Mutations in an 80-residue minibinder against a PadR family regulator

The target was a bacterial DNA-binding transcriptional regulator of the PadR family.

Target sequence: MRINEFFSSFIKIHILHHCEKEEIYGVWMMEELKEHGYKISPGSLYPMLKNLEEKGLIRSRVEQIGKVKRKFYRITSKGKKELFAAKAKLKELIGEILSK

Starting binder: SMTPEELNDHIALINARKRLNVFELVTEARYRKEATGSEAEKRAISAEYGRKIAKLGREADAEIARRIRNFIADKRAEAQ

This is the structural model for those sequences.
Amino acid sequence: MRINEFFSSFIKIHILHHCEKEEIYGVWMMEELKEHGYKISPGSLYPMLKNLEEKGLIRSRVEQIGKVKRKFYRITSKGKKELFAAKAKLKELIGEILSK
Amino acid sequence: SMTPEELNDHIALINARKRLNVFELVTEARYRKEATGSEAEKRAISAEYGRKIAKLGREADAEIARRIRNFIADKRAEAQ
Repeated sequence: MRINEFFSSFIKIHILHHCEKEEIYGVWMMEELKEHGYKISPGSLYPMLKNLEEKGLIRSRVEQIGKVKRKFYRITSKGKKELFAAKAKLKELIGEILSK
Repeated sequence: SMTPEELNDHIALINARKRLNVFELVTEARYRKEATGSEAEKRAISAEYGRKIAKLGREADAEIARRIRNFIADKRAEAQ
């Protein structure tokens, strides 16, 4: 159905989009991406989350839930700027696809 | 000629572009409202952007209607 390497930038945009709306965690994001038809695994998703955090686009906090620690992610100001720019690029591409 | 599936894809893209334009307007409106303490000015900004958003909706609907009309006309010409 999907090849994750080809769509990695779209997956990153999905991650930023949801992090702007609310705090999210990895398992939730993986299920959300699968619902949209992306083939995604923990081995693909968690390095993407790590990379986004290293670039300063998202930040995490750890919360203890029972015996387990869970990372929650939210968007940063830099991430919001990047998301806005990414959506502008998508709009430009849509315009070109729709034009003759 | 265009297939029904291609038409549906284009309609989806028109709506997606409209939603992206709406996102930009909402973001701009929020920034402007955060820059003022005046509740009257905040209401005026909301009304201004509400009108802009409504216009985007009408434009997307008109474009969709135009593409459907063109699709039907093209299929009728092909059948002749």

Every structure and binding outcome here was computed, and none was measured.

The first mutant was Leu13→Gly, in the binder's first helix, where the leucine lay against target Ile94, Ile97 and Leu98. Predicted engagement of the target waned sharply, and the starting design remained the baseline. No reliable bound arrangement emerged. Glycine leaves nothing to cover those hydrophobic residues and also tends to loosen a helix, so both effects may have contributed.

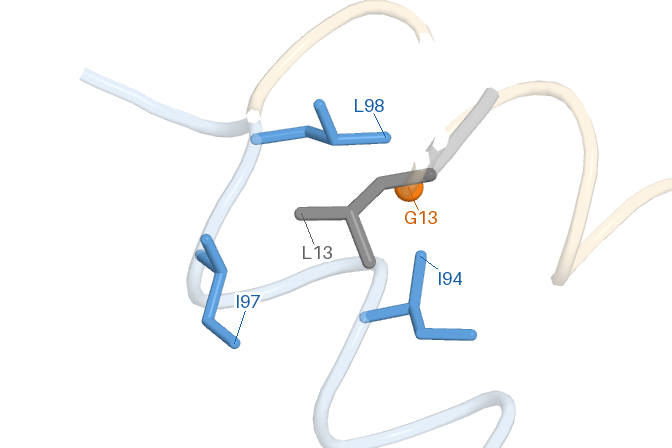
Leu13→Gly overlaid on the earlier pose, with the old side chain in gray, the new residue in orange and target Ile94, Ile97 and Leu98 in blue. Dashes in these pictures mark polar contacts in a single prediction; the text counts only contacts that most of the models share.

Ile14→Phe changed the neighboring binder residue, which touched target Leu98. Under this mutation, predicted affinity fell steeply. The binder could not be placed with confidence, possibly because an aromatic ring was too bulky for the space beside that leucine.

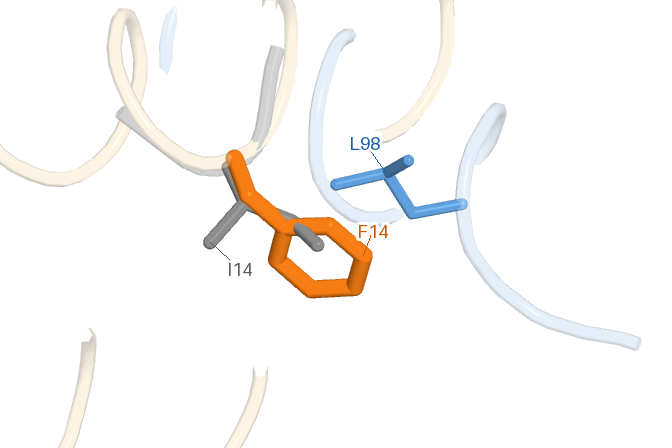
Ile14→Phe beside target Leu98.

Leu20→Arg replaced a side chain that rested on target Lys87, Leu90 and Lys91. Set against the baseline, this mutant was predicted to be a far weaker binder. It had no dependable pose, but putting a positive charge between two target lysines while giving up hydrophobic packing was a plausible cause.

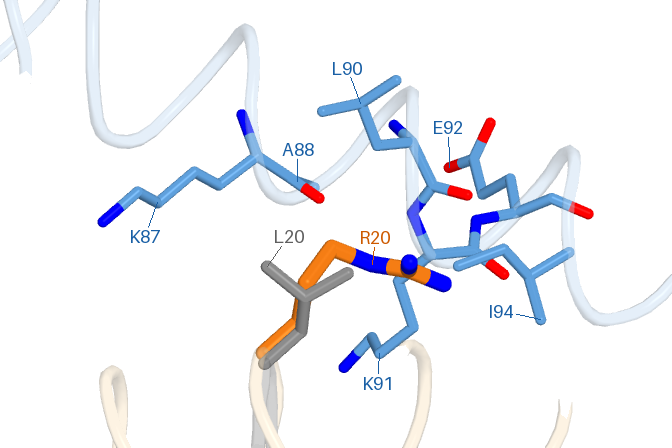
Leu20→Arg overlaid on the earlier pose, near target Lys87, Leu90, Lys91 and Ile94.

Glu24→Asp shortened an acidic side chain that touched target Phe84 and formed a salt bridge with target Lys91. The modelled interface was far better, and this mutant became the baseline. Asp24 lay against target Lys87 and formed salt bridges with both Lys87 and Lys91. The binder also shifted: its Leu13 reached target Ile3 and Phe6, and its Ala16 met target Phe10. In exchange, binder Leu20 left target Lys87, and binder Phe23 left target Phe84 and Lys87. The shorter acid probably paired with both lysines in a position that also let the helix cover more of the target's hydrophobic surface.

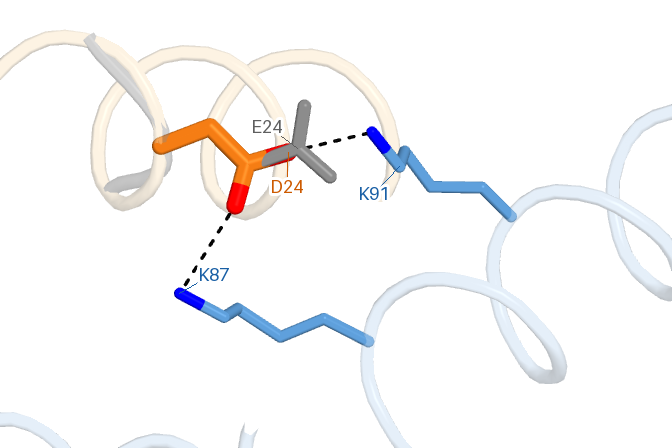
Glu24→Asp with target Lys87 and Lys91, the old binder overlaid on the new pose.

Arg17→Pro altered the middle of the binder's first helix, where the arginine leaned on target Ile94. Computed engagement dropped far below that of the new baseline. No convincing complex formed in the model. Proline lacks the backbone hydrogen bond donor that a helix needs, so it probably distorted the segment carrying most of the interface.

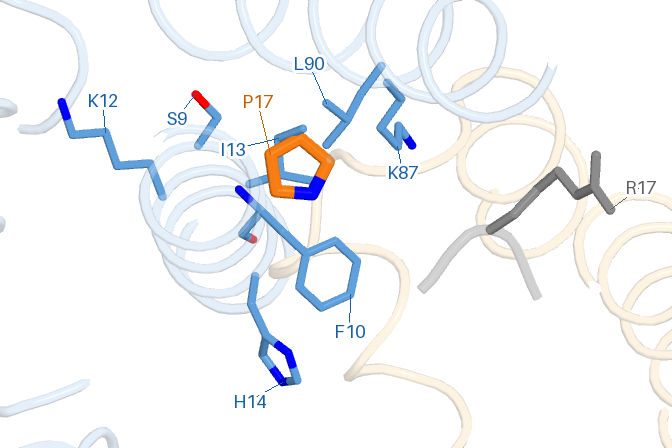
Arg17→Pro overlaid on the earlier pose, with target residues including Phe10, Ile13, His14 and Leu90.

Leu13→Tyr changed a binder leucine that now sat among target Ile3, Phe6, Ile94 and Ile97. Expected affinity moved a long way downward. The bound position became uncertain, and the likeliest reading was that a large ring with a polar hydroxyl fitted this nonpolar cluster poorly.

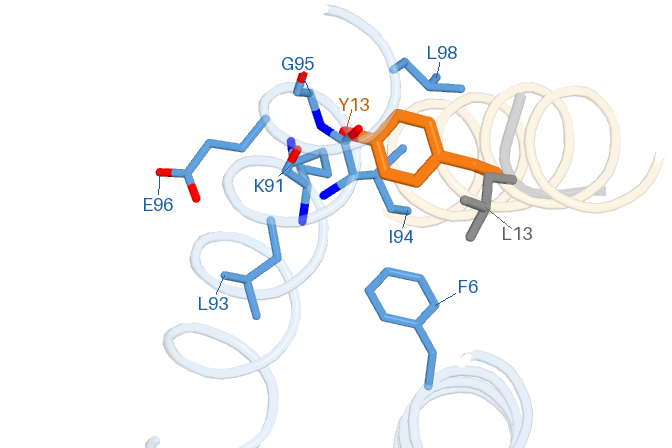
Leu13→Tyr overlaid on the earlier pose, with target residues including Phe6, Ile94 and Leu98.

Leu13→Ile swapped the same leucine for its isomer, facing the same target cluster. Compared with the baseline, it was a much weaker binder in the prediction. Again there was no trustworthy pose. Isoleucine keeps the size and hydrophobicity but branches closer to the backbone. Together with the glycine and tyrosine results, this suggested that the site depended on leucine's particular shape.

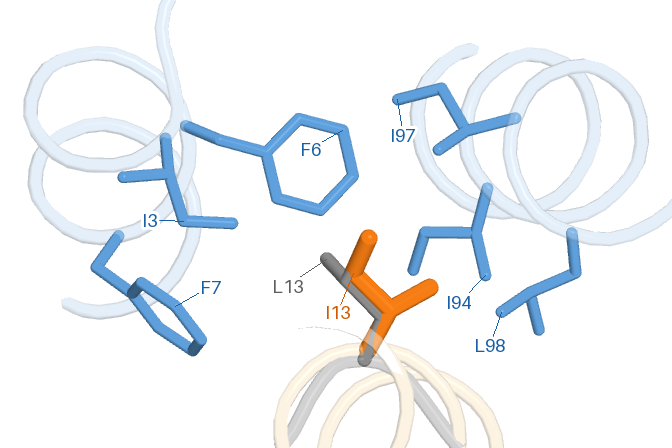
Leu13→Ile overlaid on the earlier pose, near target Ile3, Phe6, Ile94 and Ile97.

Val26→Gln lay farther along the binder helix, where the valine contacted target His17. The predicted interface came out far worse than the baseline's. The model did not settle on a binding mode. A longer, polar side chain may have spoiled a compact contact with the histidine ring, though that alone hardly explained so large a loss.

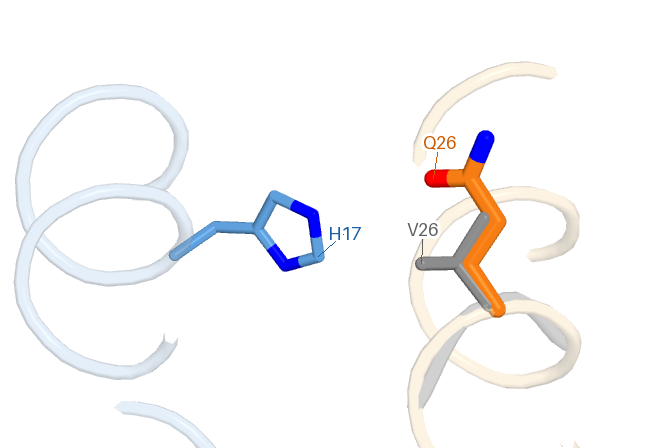
Val26→Gln overlaid on the earlier pose, beside target His17.

Phe23→Tyr added a hydroxyl to a binder ring that nestled against target Ile13, His14 and His17. Modelled engagement weakened greatly. The tyrosine kept target His17, touched target Lys21 and Lys87, and hydrogen bonded to target Glu20, but the pose shifted. Binder Leu20 regained target Lys87, while binder Leu13 lost target Ile3 and Phe6 and binder Ala16 lost target Phe10. The hydroxyl seemed to favor a more polar location, and the new hydrogen bond apparently did not repay the lost packing.

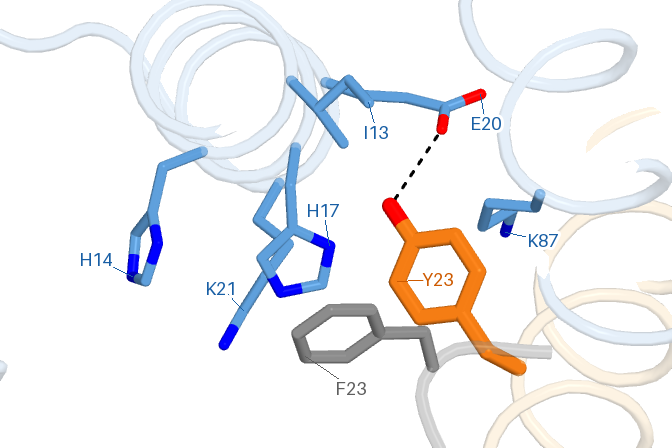
Phe23→Tyr with target Ile13, His14, His17, Glu20, Lys21 and Lys87.

Ile14→Val trimmed a carbon from the binder side chain next to target Leu98. Predicted affinity stayed about the same, and the baseline kept isoleucine. Valine still reached that leucine. Given the phenylalanine result, the position appeared to accept a slightly smaller aliphatic residue much more readily than a bulky ring.

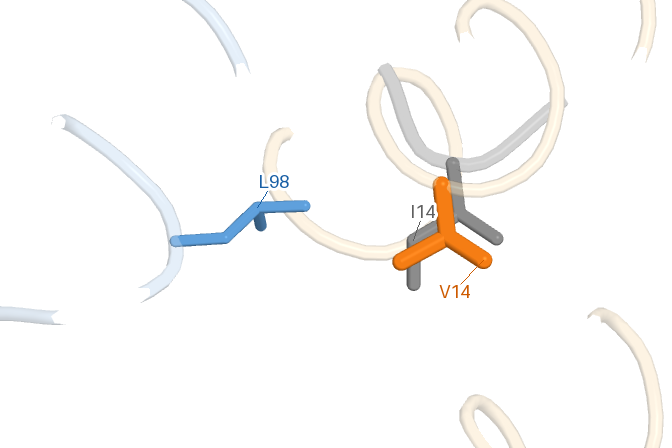
Ile14→Val beside target Leu98.

Phe23→Gln put a flexible amide in place of the ring that met target Ile13, His14 and His17. Relative to the baseline, this mutant was expected to bind far more weakly. The glutamine left those residues and hydrogen bonded to target Lys87. As with tyrosine, binder Leu20 picked up target Lys87, while binder Leu13 and Ala16 lost their contacts with target Ile3, Phe6 and Phe10. Both results suggested that a nonpolar ring here helped seat residues several turns away.

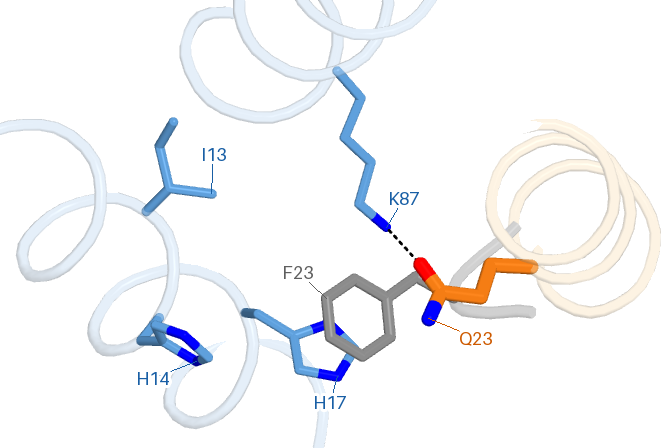
Phe23→Gln with target Ile13, His14, His17 and Lys87.

Leu20→Ala cut back a binder side chain that, in this baseline, touched target Phe10, Ile13, Leu90 and Lys91. The computed interface was much poorer. No credible pose was found, and alanine was probably too short to span those two stretches of target helix. With arginine also disfavored, the position seemed to need both bulk and nonpolar character.

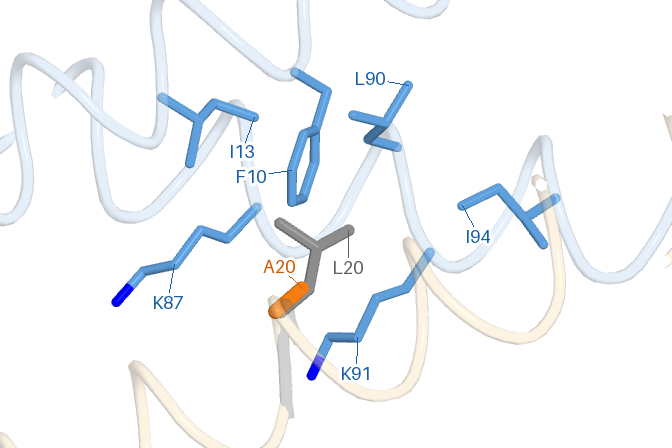
Leu20→Ala overlaid on the earlier pose, near target Phe10, Ile13, Leu90 and Lys91.

Arg19→Lys exchanged one basic residue for another where the binder's arginine lay against target Phe10 and His36 and hydrogen bonded to the histidine. Predicted engagement persisted essentially unchanged, and the mutation was not carried forward. Lysine kept target Phe10 but lost His36, and binder Ala16 also slipped out of contact with target Phe10. The bond to the histidine therefore seemed to contribute little.

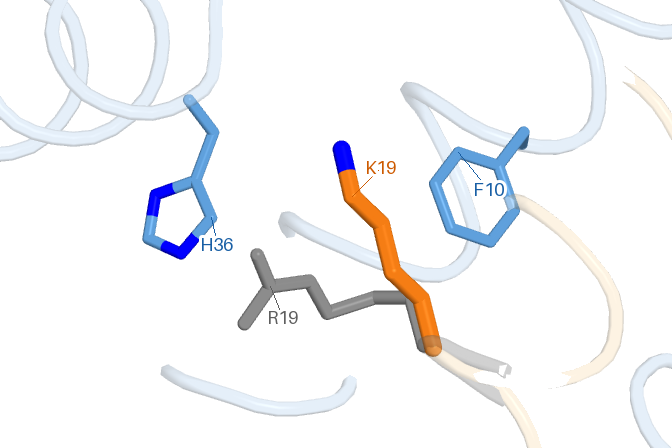
Arg19→Lys with target Phe10 and His36.

Arg30→Met changed a binder residue that only grazed target Glu20 and Lys21. Predicted affinity moved upward, and Met30 joined Asp24 in the baseline. Methionine settled against target Lys21, as did binder Val26, while binder Tyr31 gained contact with target Glu20. Removing a positive charge near the lysine, and offering a nonpolar partner for its carbon chain, may have let this end of the helix sit closer.

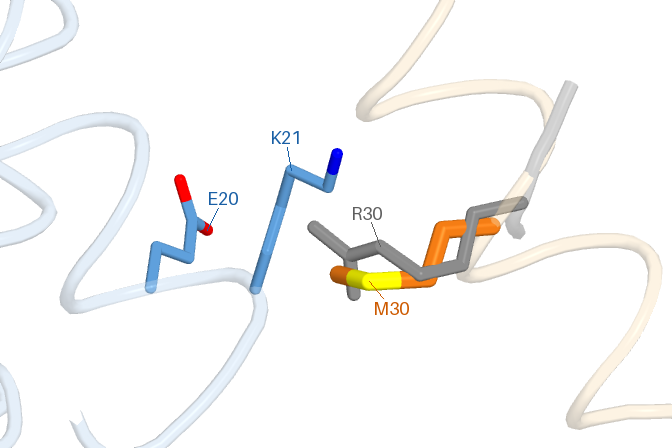
Arg30→Met with target Glu20 and Lys21.

Ala16→Ile enlarged a small binder residue that touched target Phe6 and Phe10. Set against the baseline, it was a stronger binder in the model, and it was carried forward with Asp24 and Met30. Isoleucine contacted target Phe7, Phe10 and Ile94, and binder Phe23 now reached target Phe10 as well. The larger side chain probably filled hydrophobic space that alanine had left open.

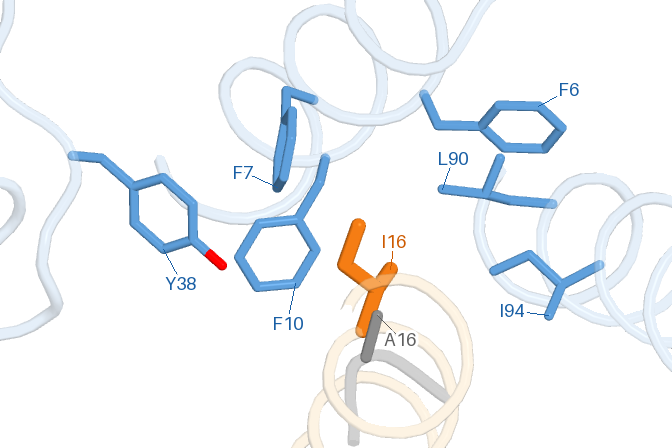
Ala16→Ile with target residues including Phe6, Phe7, Phe10 and Ile94.

Leu13→Gly was then made on this updated baseline, removing the side chain that met target Ile3, Phe6, Ile94 and Ile97. The predicted interface was far worse. As before, the binder had no reliable placement, so the added packing from its Ile16 apparently could not stand in for the leucine.

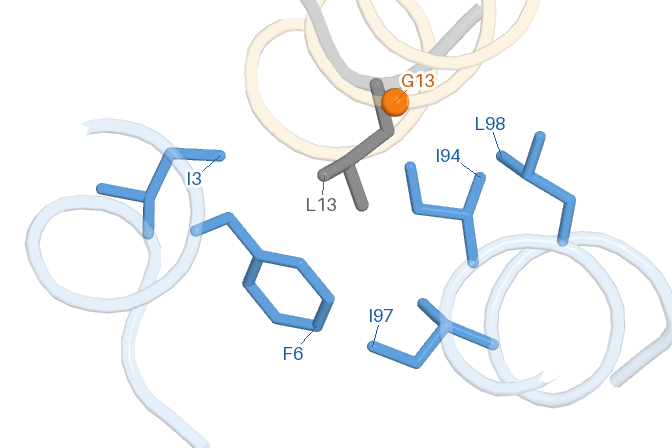
Leu13→Gly overlaid on the earlier pose, with target Ile3, Phe6, Ile94, Ile97 and Leu98.

Asp24→Lys reversed the charge of the binder residue that bridged target Lys87 and Lys91. Computed engagement fell away sharply. No well-defined complex remained, most likely because attraction to the lysine pair had turned into repulsion.

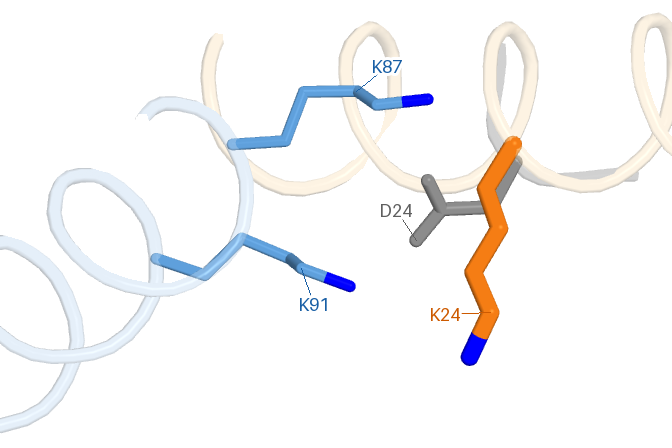
Asp24→Lys overlaid on the earlier pose, with target Lys87 and Lys91.

The best design overall was Ala16→Ile + Glu24→Asp + Arg30→Met. It had a confidently modelled interface and was predicted to bind far better than the start.

Final binder: SMTPEELNDHIALINIRKRLNVFDLVTEAMYRKEATGSEAEKRAISAEYGRKIAKLGREADAEIARRIRNFIADKRAEAQ

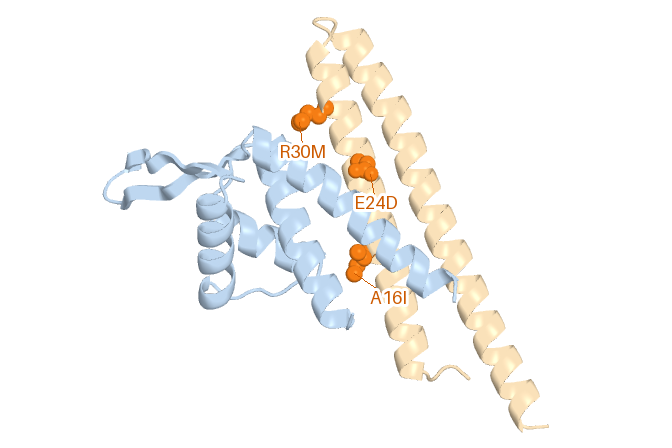
The whole final complex, with the target in pale blue, the binder in pale orange and binder Ile16, Asp24 and Met30 as orange spheres.

The predictions favored a helix with a closely fitted hydrophobic face and an acid beside it. On the binder, that meant leucine at 13 for target Ile3, Phe6, Ile94 and Ile97, and isoleucine rather than alanine at 16 for target Phe7, Phe10 and Ile94. It also meant leucine at 20 between target Phe10, Ile13 and Leu90, and phenylalanine at 23 against target Ile13, His14 and His17. Aspartate at 24 suited target Lys87 and Lys91 much better than glutamate did, while valine at 26 and methionine at 30 gave nonpolar cover around target His17 and Lys21.

There was some freedom at binder positions 14 (isoleucine or valine) and 19 (arginine or lysine). The predictions argued against positive charge at 20 or 24, polar replacements at 23 or 26, smaller residues at 13 or 20, a bulky ring at 13 or 14, and proline within the binding helix. Even changes that looked conservative, such as isoleucine at 13 or tyrosine at 23, carried a large predicted cost.